Mutations in an antibody Fv directed at a Phobosvirus tail assembly protein

The target, a tail assembly protein from Phobosvirus (possibly a single domain of it): MTDNLEGVKVTVSDARAAGFCAAGMVKYLKDRGLSYRTLRDEGFDAAHLASFGDANFDKAVEVAVARTTAAQGADQ

The starting Fv, with its heavy and light chains each numbered sequentially: VH: QVQLQQSGPELVRPGVSVKISCKGSGYTLTNDQIHWVKQSHAESLEWIGVIDAVDGDTNYNQKFKDKATMTVDISSSTAYLELARLTSEDSAIYYCARTPPWKPLIDYWGQGTLVTVSS VL: DIVMTQTPKFLLVSAGDKVTITCKASQSVGKALTWYQQKPGQSPKLLIYYVSTRYTGVPDRFTGSGYGTDFTFTISTVQAEDLAVYFCQQIFTGTRTFGGGTKVEIK

The predicted pose of the binder on its target:
């Protein structure tokens, strides 16, 4: 589910780590109303990507959550 | 706070074109996506399309692809919708609305522009 | 395009009544579903996004639920100021589509 995704951004690095290839990403995003430029330059809110119920986006969200959680733990 | 100000009402004859403006106040459009929505009557909202303010990239509802042209002038923080070859079926209220690109939820709407195509 | 079928088209209720509005999508939209309120003479306002998340400042009496193709919007105890047309919208595809709207009037 999308709980506890507040403040988490999914970046192009997260998408690549989750297995997205650059060639397929542009159309996949555009078909869902998303821009590759935004993914490259800013990232997307994890809650938005999770709203699709899409296995590929869910993998990218998992990567971003794990990265964000590790960074928060390191600052304690 | 954020406001979207649209140009005033238009009363036009069939066959002409009209260009509606939508200007951001309290922020710049440089990182937003601007949506356009047609309301023919109280219970009919139709999505026309979206334009990315950064690079002018567009996505149109196919129904409006030959009717509507969306543009953005970044220097004036103004988005435009041009409607061509107007007929009575184009009479409606037209809204602009914005989303941030990382969370493309429409959260702010302009006040609407009434277009009336008289016979 | 994803067709959003919204029912009912019209409700006449008393203050304090529960209002229930449904939207059905022609194919799954996951949780990519929003609800808008449009009061007479006003622009639409975002009430609920991702099916059940209330937008800032939206009262608790407005709730949403569902997943995939079947979605429900509820006003638990309707108030006089809730007189409006309510719309669902899917935001799953690049071409966004609205439901046909539900006009809520208060006796």
């Amino acid at each position: 589910m999308t709980d506890n995704l507040e403040g988490v951004k999914v970046t192009v690095s997260d998408a690549r780590a989750a297995g997205f290839c650059a060639a397929g990403m542009v159309k996949y995003l555009k078909d869902r109303g998303l821009s590759y430029r935004t993914l490259r330059d800013e990232g997307f809110d994890a809650a938005h990507l999770a709203s699709f119920g899409d296995a590929n986006f869910d993998k990218a969200v998992e990567v971003a959550v794990a990265r964000t959680t590790a960074a928060q733990g390191a600052d304690q | 706070q954020v406001q979207l100000q649209q140009s005033g009402p238009e009363l036009v004859r069939p066959g002409v074109s009209v260009k509606i403006s939508c200007k951001g106040s309290g922020y710049t459009l440089t990182n937003d996506q601007i949506h356009w929505v047609k309301q023919s009557h109280a219970e009919s909202l139709e999505w026309i399309g979206v334009i990315d303010a950064v690079d002018g990239d567009t996505n149109y509802n196919q129904k409006f692809k030959d009717k509507a042209t969306m543009t953005v002038d970044i220097s004036s923080s103004t988005a435009y919708l041009e409607l061509a070859r107007l007929t009575s079926e184009d009479s409606a209220i037209y809204y602009c609305a914005r989303t941030p690109p990382w969370k493309p939820l429409i959260d702010y709407w302009g006040q609407g522009t009434l277009v009336t195509v008289s016979s | 395009d994803i067709v959003m079928t919204q029912t009912p088209k019209f409700l006449l209720v008393s203050a304090g009544d529960k209002v229930t509005i449904t939207c059905k999508a022609s194919q799954s939209v996951g949780k990519a579903l929003t609800w808008y309120q449009q009061k007479p003479g006003q622009s639409p306002k975002l009430l609920i996004y991702y099916v059940s998340t209330r937008y800032t400042g939206v009262p608790d009496r407005f709730t949403g639920s569902g997943y995939g193709t079947d979605f429900t919007f509820t006003i638990s105890t309707v108030q006089a100021e809730d007189l409006a047309v309510y719309f669902c919208q899917q935001i799953f595809t690049g071409t966004r589509t609205f439901g046909g709207g539900t006009k809520v009037e208060i006796k």

All structures here are modeled, so every effect on binding is a prediction rather than a measurement.

1. Heavy-chain p.Asp57Asn + light-chain p.Gly94Pro is predicted to bind far worse than the starting design, which remains the current lead. Originally, Asp57 in CDR-H2 forms a salt bridge with target Lys30, and Gly94 in CDR-L3 shares a backbone hydrogen bond with target Asp31. Asparagine removes the charge, while proline restricts the backbone and lacks an amide hydrogen. Either could matter, but the variant cannot be placed reliably.

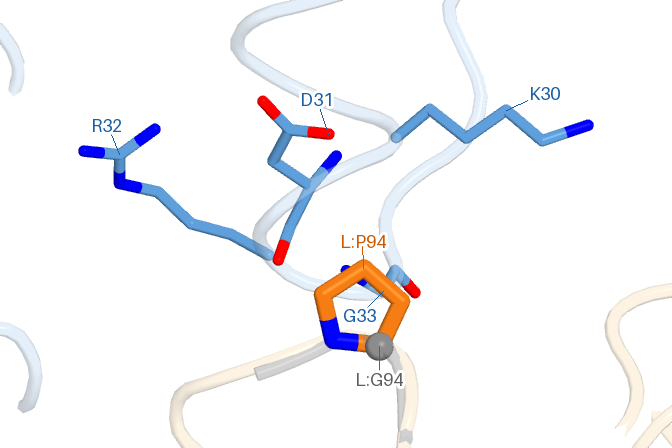
Light-chain p.Gly94Pro, overlaid on the earlier pose near target Lys30 to Gly33, with the old side chain gray, the new one orange and target residues blue. These views use one predicted model apiece and draw its polar contacts as dashes; the description keeps to bonds found in a majority of the models.

2. With heavy-chain p.Pro101Thr + light-chain p.Tyr50Asn, binding is much less likely, by the model. In the current lead, Pro101 in CDR-H3 rests against target Thr38. Tyr50 in CDR-L2 covers target Ala47, His48 and Ser51, and hydrogen-bonds to both the backbone and side chain of His48. The variant's position is uncertain, but asparagine probably cannot cover this helical patch, and threonine may loosen CDR-H3.

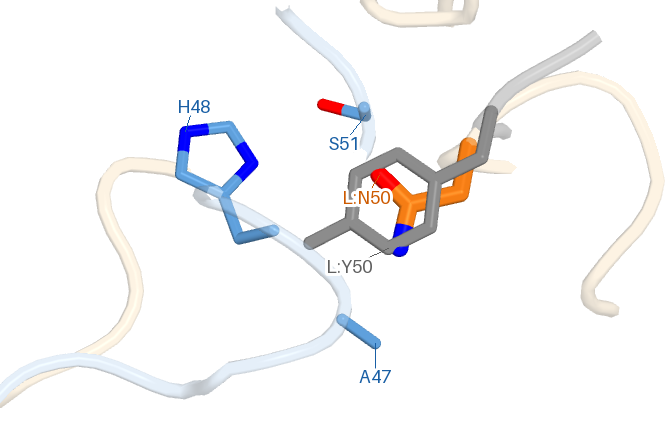
Light-chain p.Tyr50Asn beside target Ala47, His48 and Ser51.

3. Light-chain p.Phe92Pro + p.Gly94Ala is predicted to bind much worse. Both mutations lie in CDR-L3, where Phe92 meets target Phe52 and Gly94 bonds to the backbone of target Asp31. No dependable complex emerges. Proline gives up the aromatic pairing and may reshape the loop, although this trial cannot separate its effect from that of alanine.

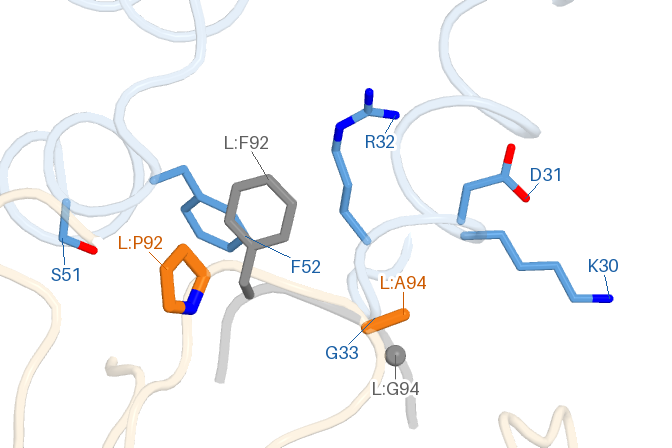
Light-chain p.Phe92Pro + p.Gly94Ala with target Lys30 to Gly33, Ser51 and Phe52.

4. Light-chain p.Lys31Leu + p.Tyr50Arg makes binding far less likely, by the model, and leaves the orientation unresolved. In the current lead, Lys31 in CDR-L1 lies against target Ser51 and hydrogen-bonds to it through the backbone, while Tyr50 touches the same serine. Leucine could in principle keep a backbone bond. Arginine is flexible and charged, and may substitute poorly for a flat ring against the helix.

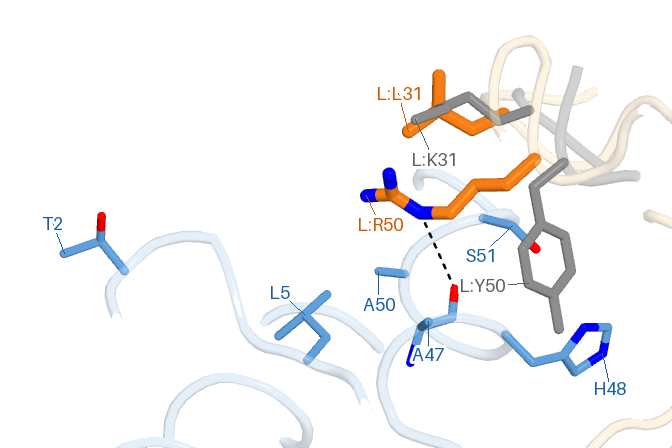
Light-chain p.Lys31Leu + p.Tyr50Arg among target Thr2, Leu5, Ala47, His48, Ala50 and Ser51.

5. Heavy-chain p.Pro101Gly + light-chain p.Phe92Met is predicted to bind far worse. Glycine removes the ring that meets target Thr38 and frees the CDR-H3 backbone. Methionine keeps a hydrophobic group for target Phe52, but loses the aromatic shape. Both plausibly weaken the fit, though the modeled complex is too uncertain to show how.

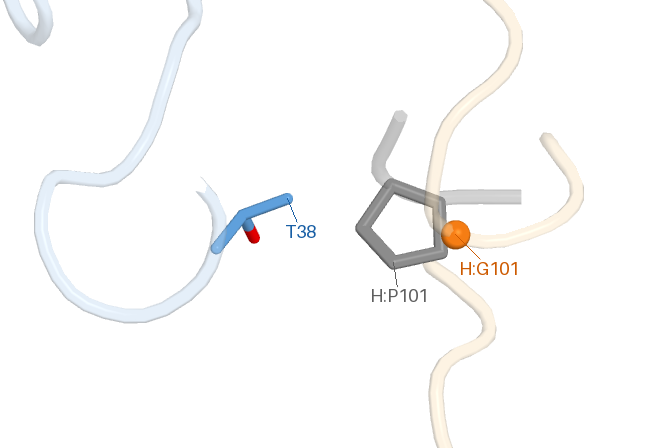
Heavy-chain p.Pro101Gly, overlaid on the earlier pose beside target Thr38.

6. For light-chain p.Gly30Val + p.Phe92Trp, the model again makes binding much less likely and finds no trustworthy arrangement. Gly30 in CDR-L1 only grazes target Ser51 and Phe52, and Phe92 leans on the latter. Both mutations add bulk near the same target ring, so crowding is a possible cause.

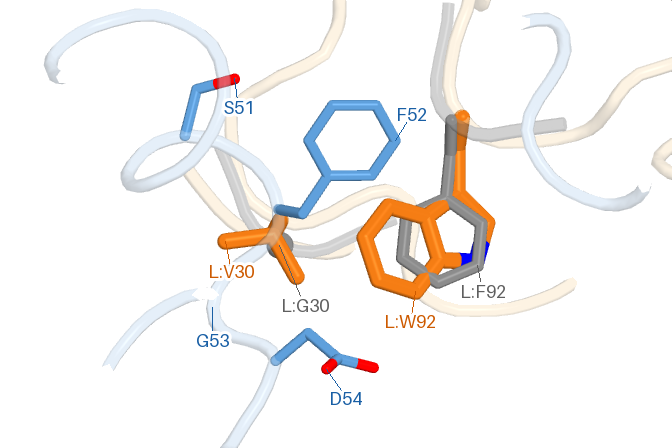
Light-chain p.Gly30Val + p.Phe92Trp near target Ser51, Phe52, Gly53 and Asp54.

7. Heavy-chain p.Leu105Ile + light-chain p.Thr95Val is predicted to bind better and becomes the current lead. Residue 105 in CDR-H3 brushes target His48 as either leucine or isoleucine, and residue 95 in CDR-L3 has no consistent target contact before or after. The contacts therefore do not explain the gain. These conservative changes might help the loops settle, but neither can be credited alone.

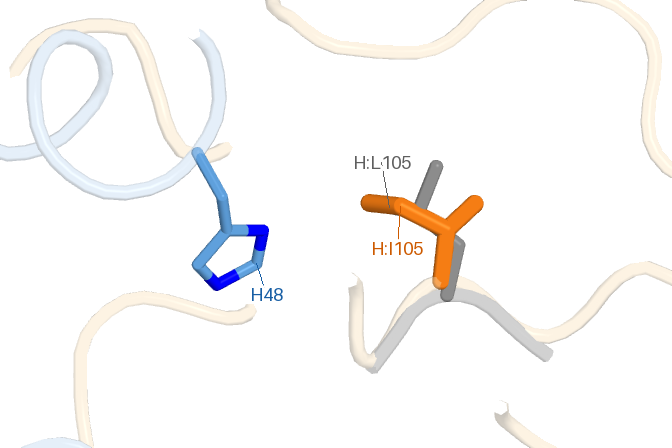
Heavy-chain p.Leu105Ile beside target His48.

8. Heavy-chain p.Asp57Asn + light-chain p.Tyr50Gly is predicted to bind far worse, with no reliable placement. In the current lead, Asp57 now reaches target Lys30 only marginally, whereas Tyr50 retains its hydrogen bonds to target His48 and its contact with target Ala47 to Ser51 along the helix face. Glycine removes that whole side chain, making it the likelier cause.

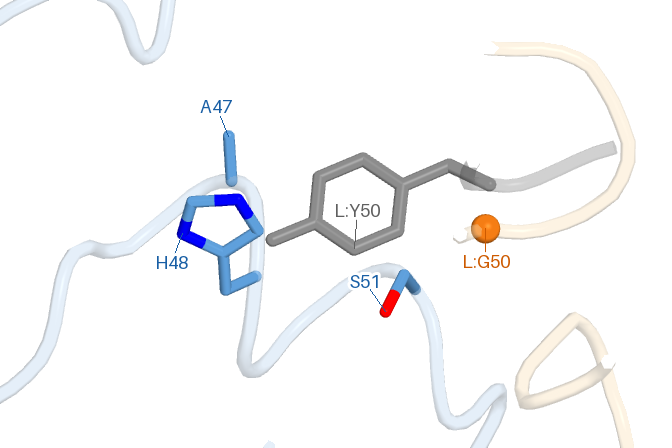
Light-chain p.Tyr50Gly with target Ala47, His48 and Ser51.

9. Binding is much less likely, by the model, after heavy-chain p.Val54Trp + light-chain p.Ala32Glu. Val54 in CDR-H2 sits against target Arg37, and Ala32 in CDR-L1 makes a backbone hydrogen bond with target Ser51. The new contacts cannot be established. Both replacements are larger and may obstruct a close approach, and glutamate could also bury an unpaired charge.

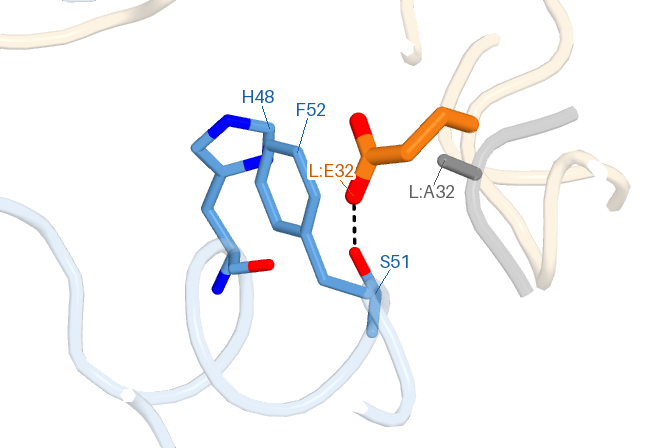
Light-chain p.Ala32Glu near target His48, Ser51 and Phe52.

10. Heavy-chain p.Thr58Ser + light-chain p.Lys31Thr is predicted to bind worse. Residue 58 in CDR-H2 loses its faint contact with target Lys30. Thr31 keeps the backbone bond with target Ser51 and adds a hydrogen bond to that residue's backbone, but no longer lies snugly against it as lysine does. The added bond apparently does not offset what the two shorter side chains give up.

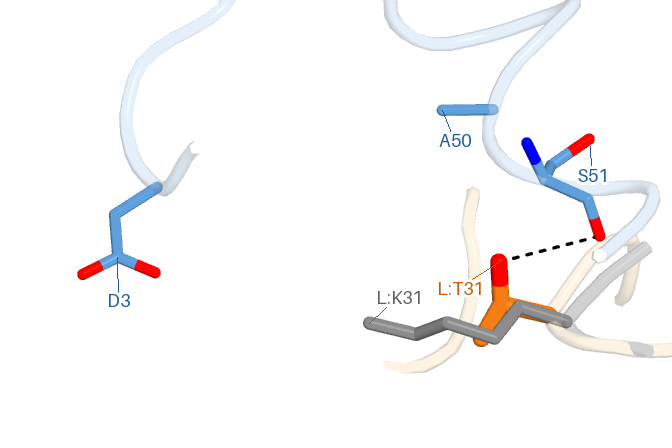
Light-chain p.Lys31Thr with target Asp3, Ala50 and Ser51.

11. Heavy-chain p.Asp52Asn + light-chain p.Ala32Gly leaves the Fv far less likely to bind, by the model. Residue 52 in CDR-H2 has no lasting target contact in either form. Gly32 loses the backbone bond with target Ser51 and only skims it, while heavy-chain Trp102 loses contact with target Glu42. Alanine may hold CDR-L1 in position better than flexible glycine, although an indirect effect of Asn52 remains possible.

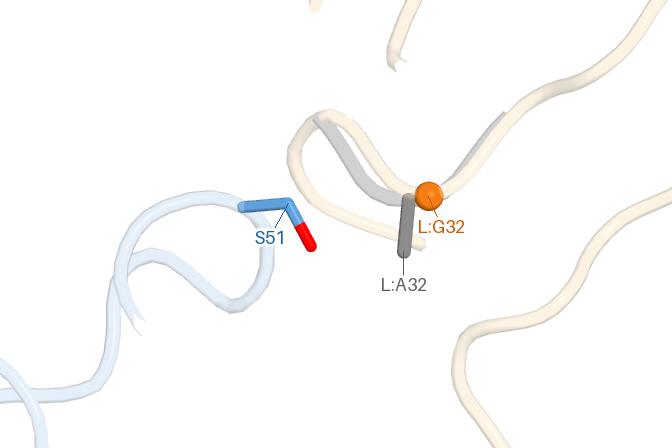
Light-chain p.Ala32Gly beside target Ser51.

12. Heavy-chain p.Thr99Ala + light-chain p.Thr93Ser is predicted to bind better, and both mutations join those of trial 7 in the current lead. Residue 99 in CDR-H3 makes no steady contact in either form, and residue 93 in CDR-L3 keeps its light touch on target Asp31, Arg32 and Gly33. Elsewhere, heavy-chain Gln33 in CDR-H1 gains a hydrogen bond to the backbone of target Gly33. The smaller side chains may allow the adjustment that brings this bond within reach.

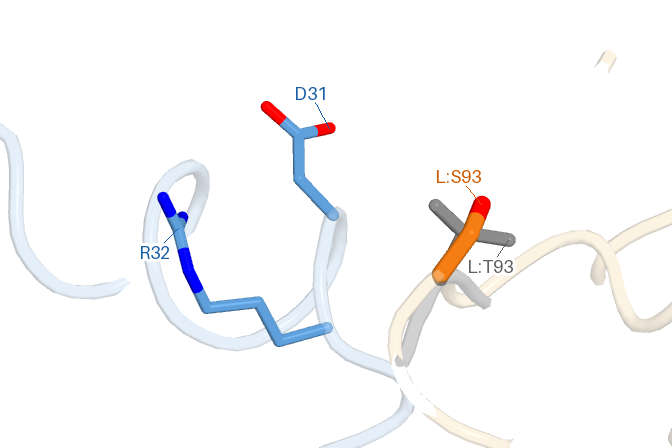
Light-chain p.Thr93Ser near target Asp31 and Arg32.

13. Heavy-chain p.Val54Ala + light-chain p.Phe92Pro is predicted to bind much worse. Ala54 still meets target Arg37, and Pro92 still meets target Phe52. The losses appear in CDR-H3, where heavy-chain Trp102 parts from target Lys9 and heavy-chain Lys103 from target Asp45. This suggests that the smaller side chains keep their partners at the cost of shifting the wider interface.

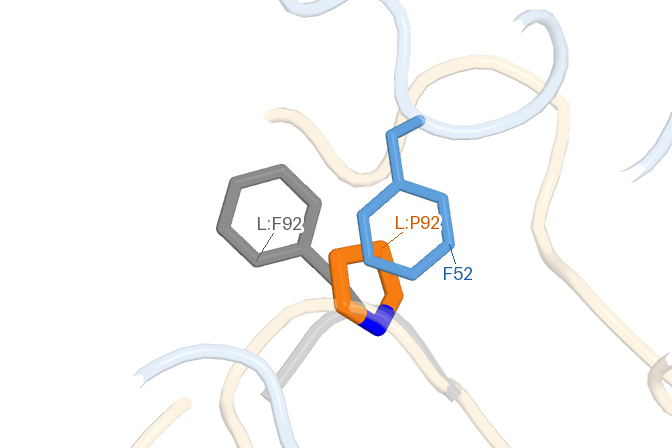
Light-chain p.Phe92Pro beside target Phe52.

14. Heavy-chain p.Ile106Met + light-chain p.Gly94Ala is about as likely to bind as the current lead, by the model, and is not carried forward. Residue 106 in CDR-H3 has no persistent target contact either way. Ala94 preserves the backbone bond with target Asp31 and also nestles against it, while heavy-chain Trp102 gains contact with target Phe44. These additions bring no clear benefit, but the tolerance of alanine points to Pro92 as the likelier problem in trial 3.

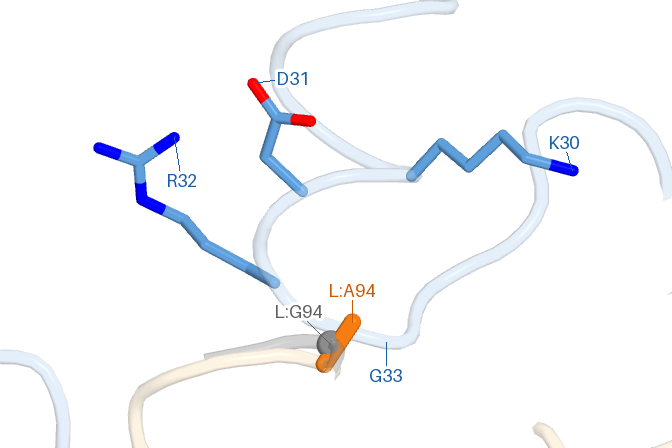
Light-chain p.Gly94Ala with target Lys30 to Gly33.

15. Heavy-chain p.Gln33Thr + light-chain p.Phe92Pro is predicted to bind far worse, and its position on the target is indeterminate. Threonine is probably too short to reproduce the glutamine's bond to the backbone of target Gly33. Proline again replaces the aromatic partner of target Phe52, so the two effects cannot be separated.

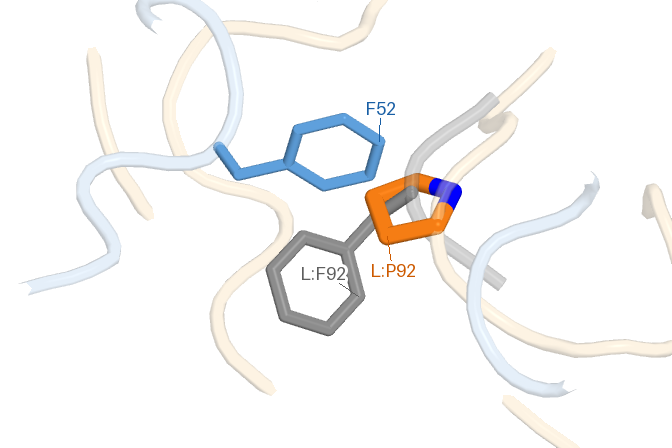
Light-chain p.Phe92Pro, overlaid on the earlier pose beside target Phe52.

The best design overall comes from trial 12 and carries heavy-chain p.Thr99Ala + p.Leu105Ile and light-chain p.Thr93Ser + p.Thr95Val. It is predicted to bind far better than the starting design, with a confidently modeled interface.

Its sequence: VH: QVQLQQSGPELVRPGVSVKISCKGSGYTLTNDQIHWVKQSHAESLEWIGVIDAVDGDTNYNQKFKDKATMTVDISSSTAYLELARLTSEDSAIYYCARAPPWKPIIDYWGQGTLVTVSS VL: DIVMTQTPKFLLVSAGDKVTITCKASQSVGKALTWYQQKPGQSPKLLIYYVSTRYTGVPDRFTGSGYGTDFTFTISTVQAEDLAVYFCQQIFSGVRTFGGGTKVEIK

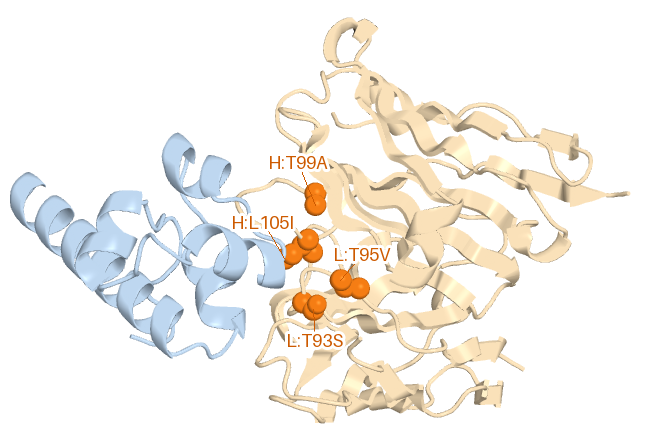
The final complex, with the target pale blue, the binder pale orange and side chains that differ from the start as orange spheres.

Against this target, the predictions favor light-chain aromatics on the helical patch from target Ala47 to Phe52: Tyr50 to cover and hydrogen-bond with target His48, and Phe92 to meet target Phe52. Target Ser51 appears to suit light-chain Lys31 and a small Ala32, both bonding through the backbone. Light-chain position 94 accepts glycine or alanine opposite target Asp31.

On the heavy chain, the favored design pairs acidic Asp55 and Asp57 with target Arg37 and Lys30, supported by compact Val54 at the arginine and a backbone bond from Thr58 to the lysine. Polar Asn31 and Gln33 hydrogen-bond to target Glu42 and Gly33. In CDR-H3, Pro101 meets target Thr38, and Pro104 meets target Leu34 and His48. The large ring of Trp102 lies against target Lys9 and Glu42, while its backbone and neighboring Lys103 engage target Asp45. Several of these residues are never varied, so their roles rest on the modeled structure alone.

The predictions disfavor replacing light-chain Tyr50 or Phe92 or heavy-chain Pro101, neutralizing heavy-chain Asp57, putting proline into CDR-L3, and changing the size of light-chain Ala32 or heavy-chain Val54. Because every mutation is paired with another, these cautions are inferences. The predicted gains come from conservative changes at positions with little or no direct contact, which leave the main interface residues in place.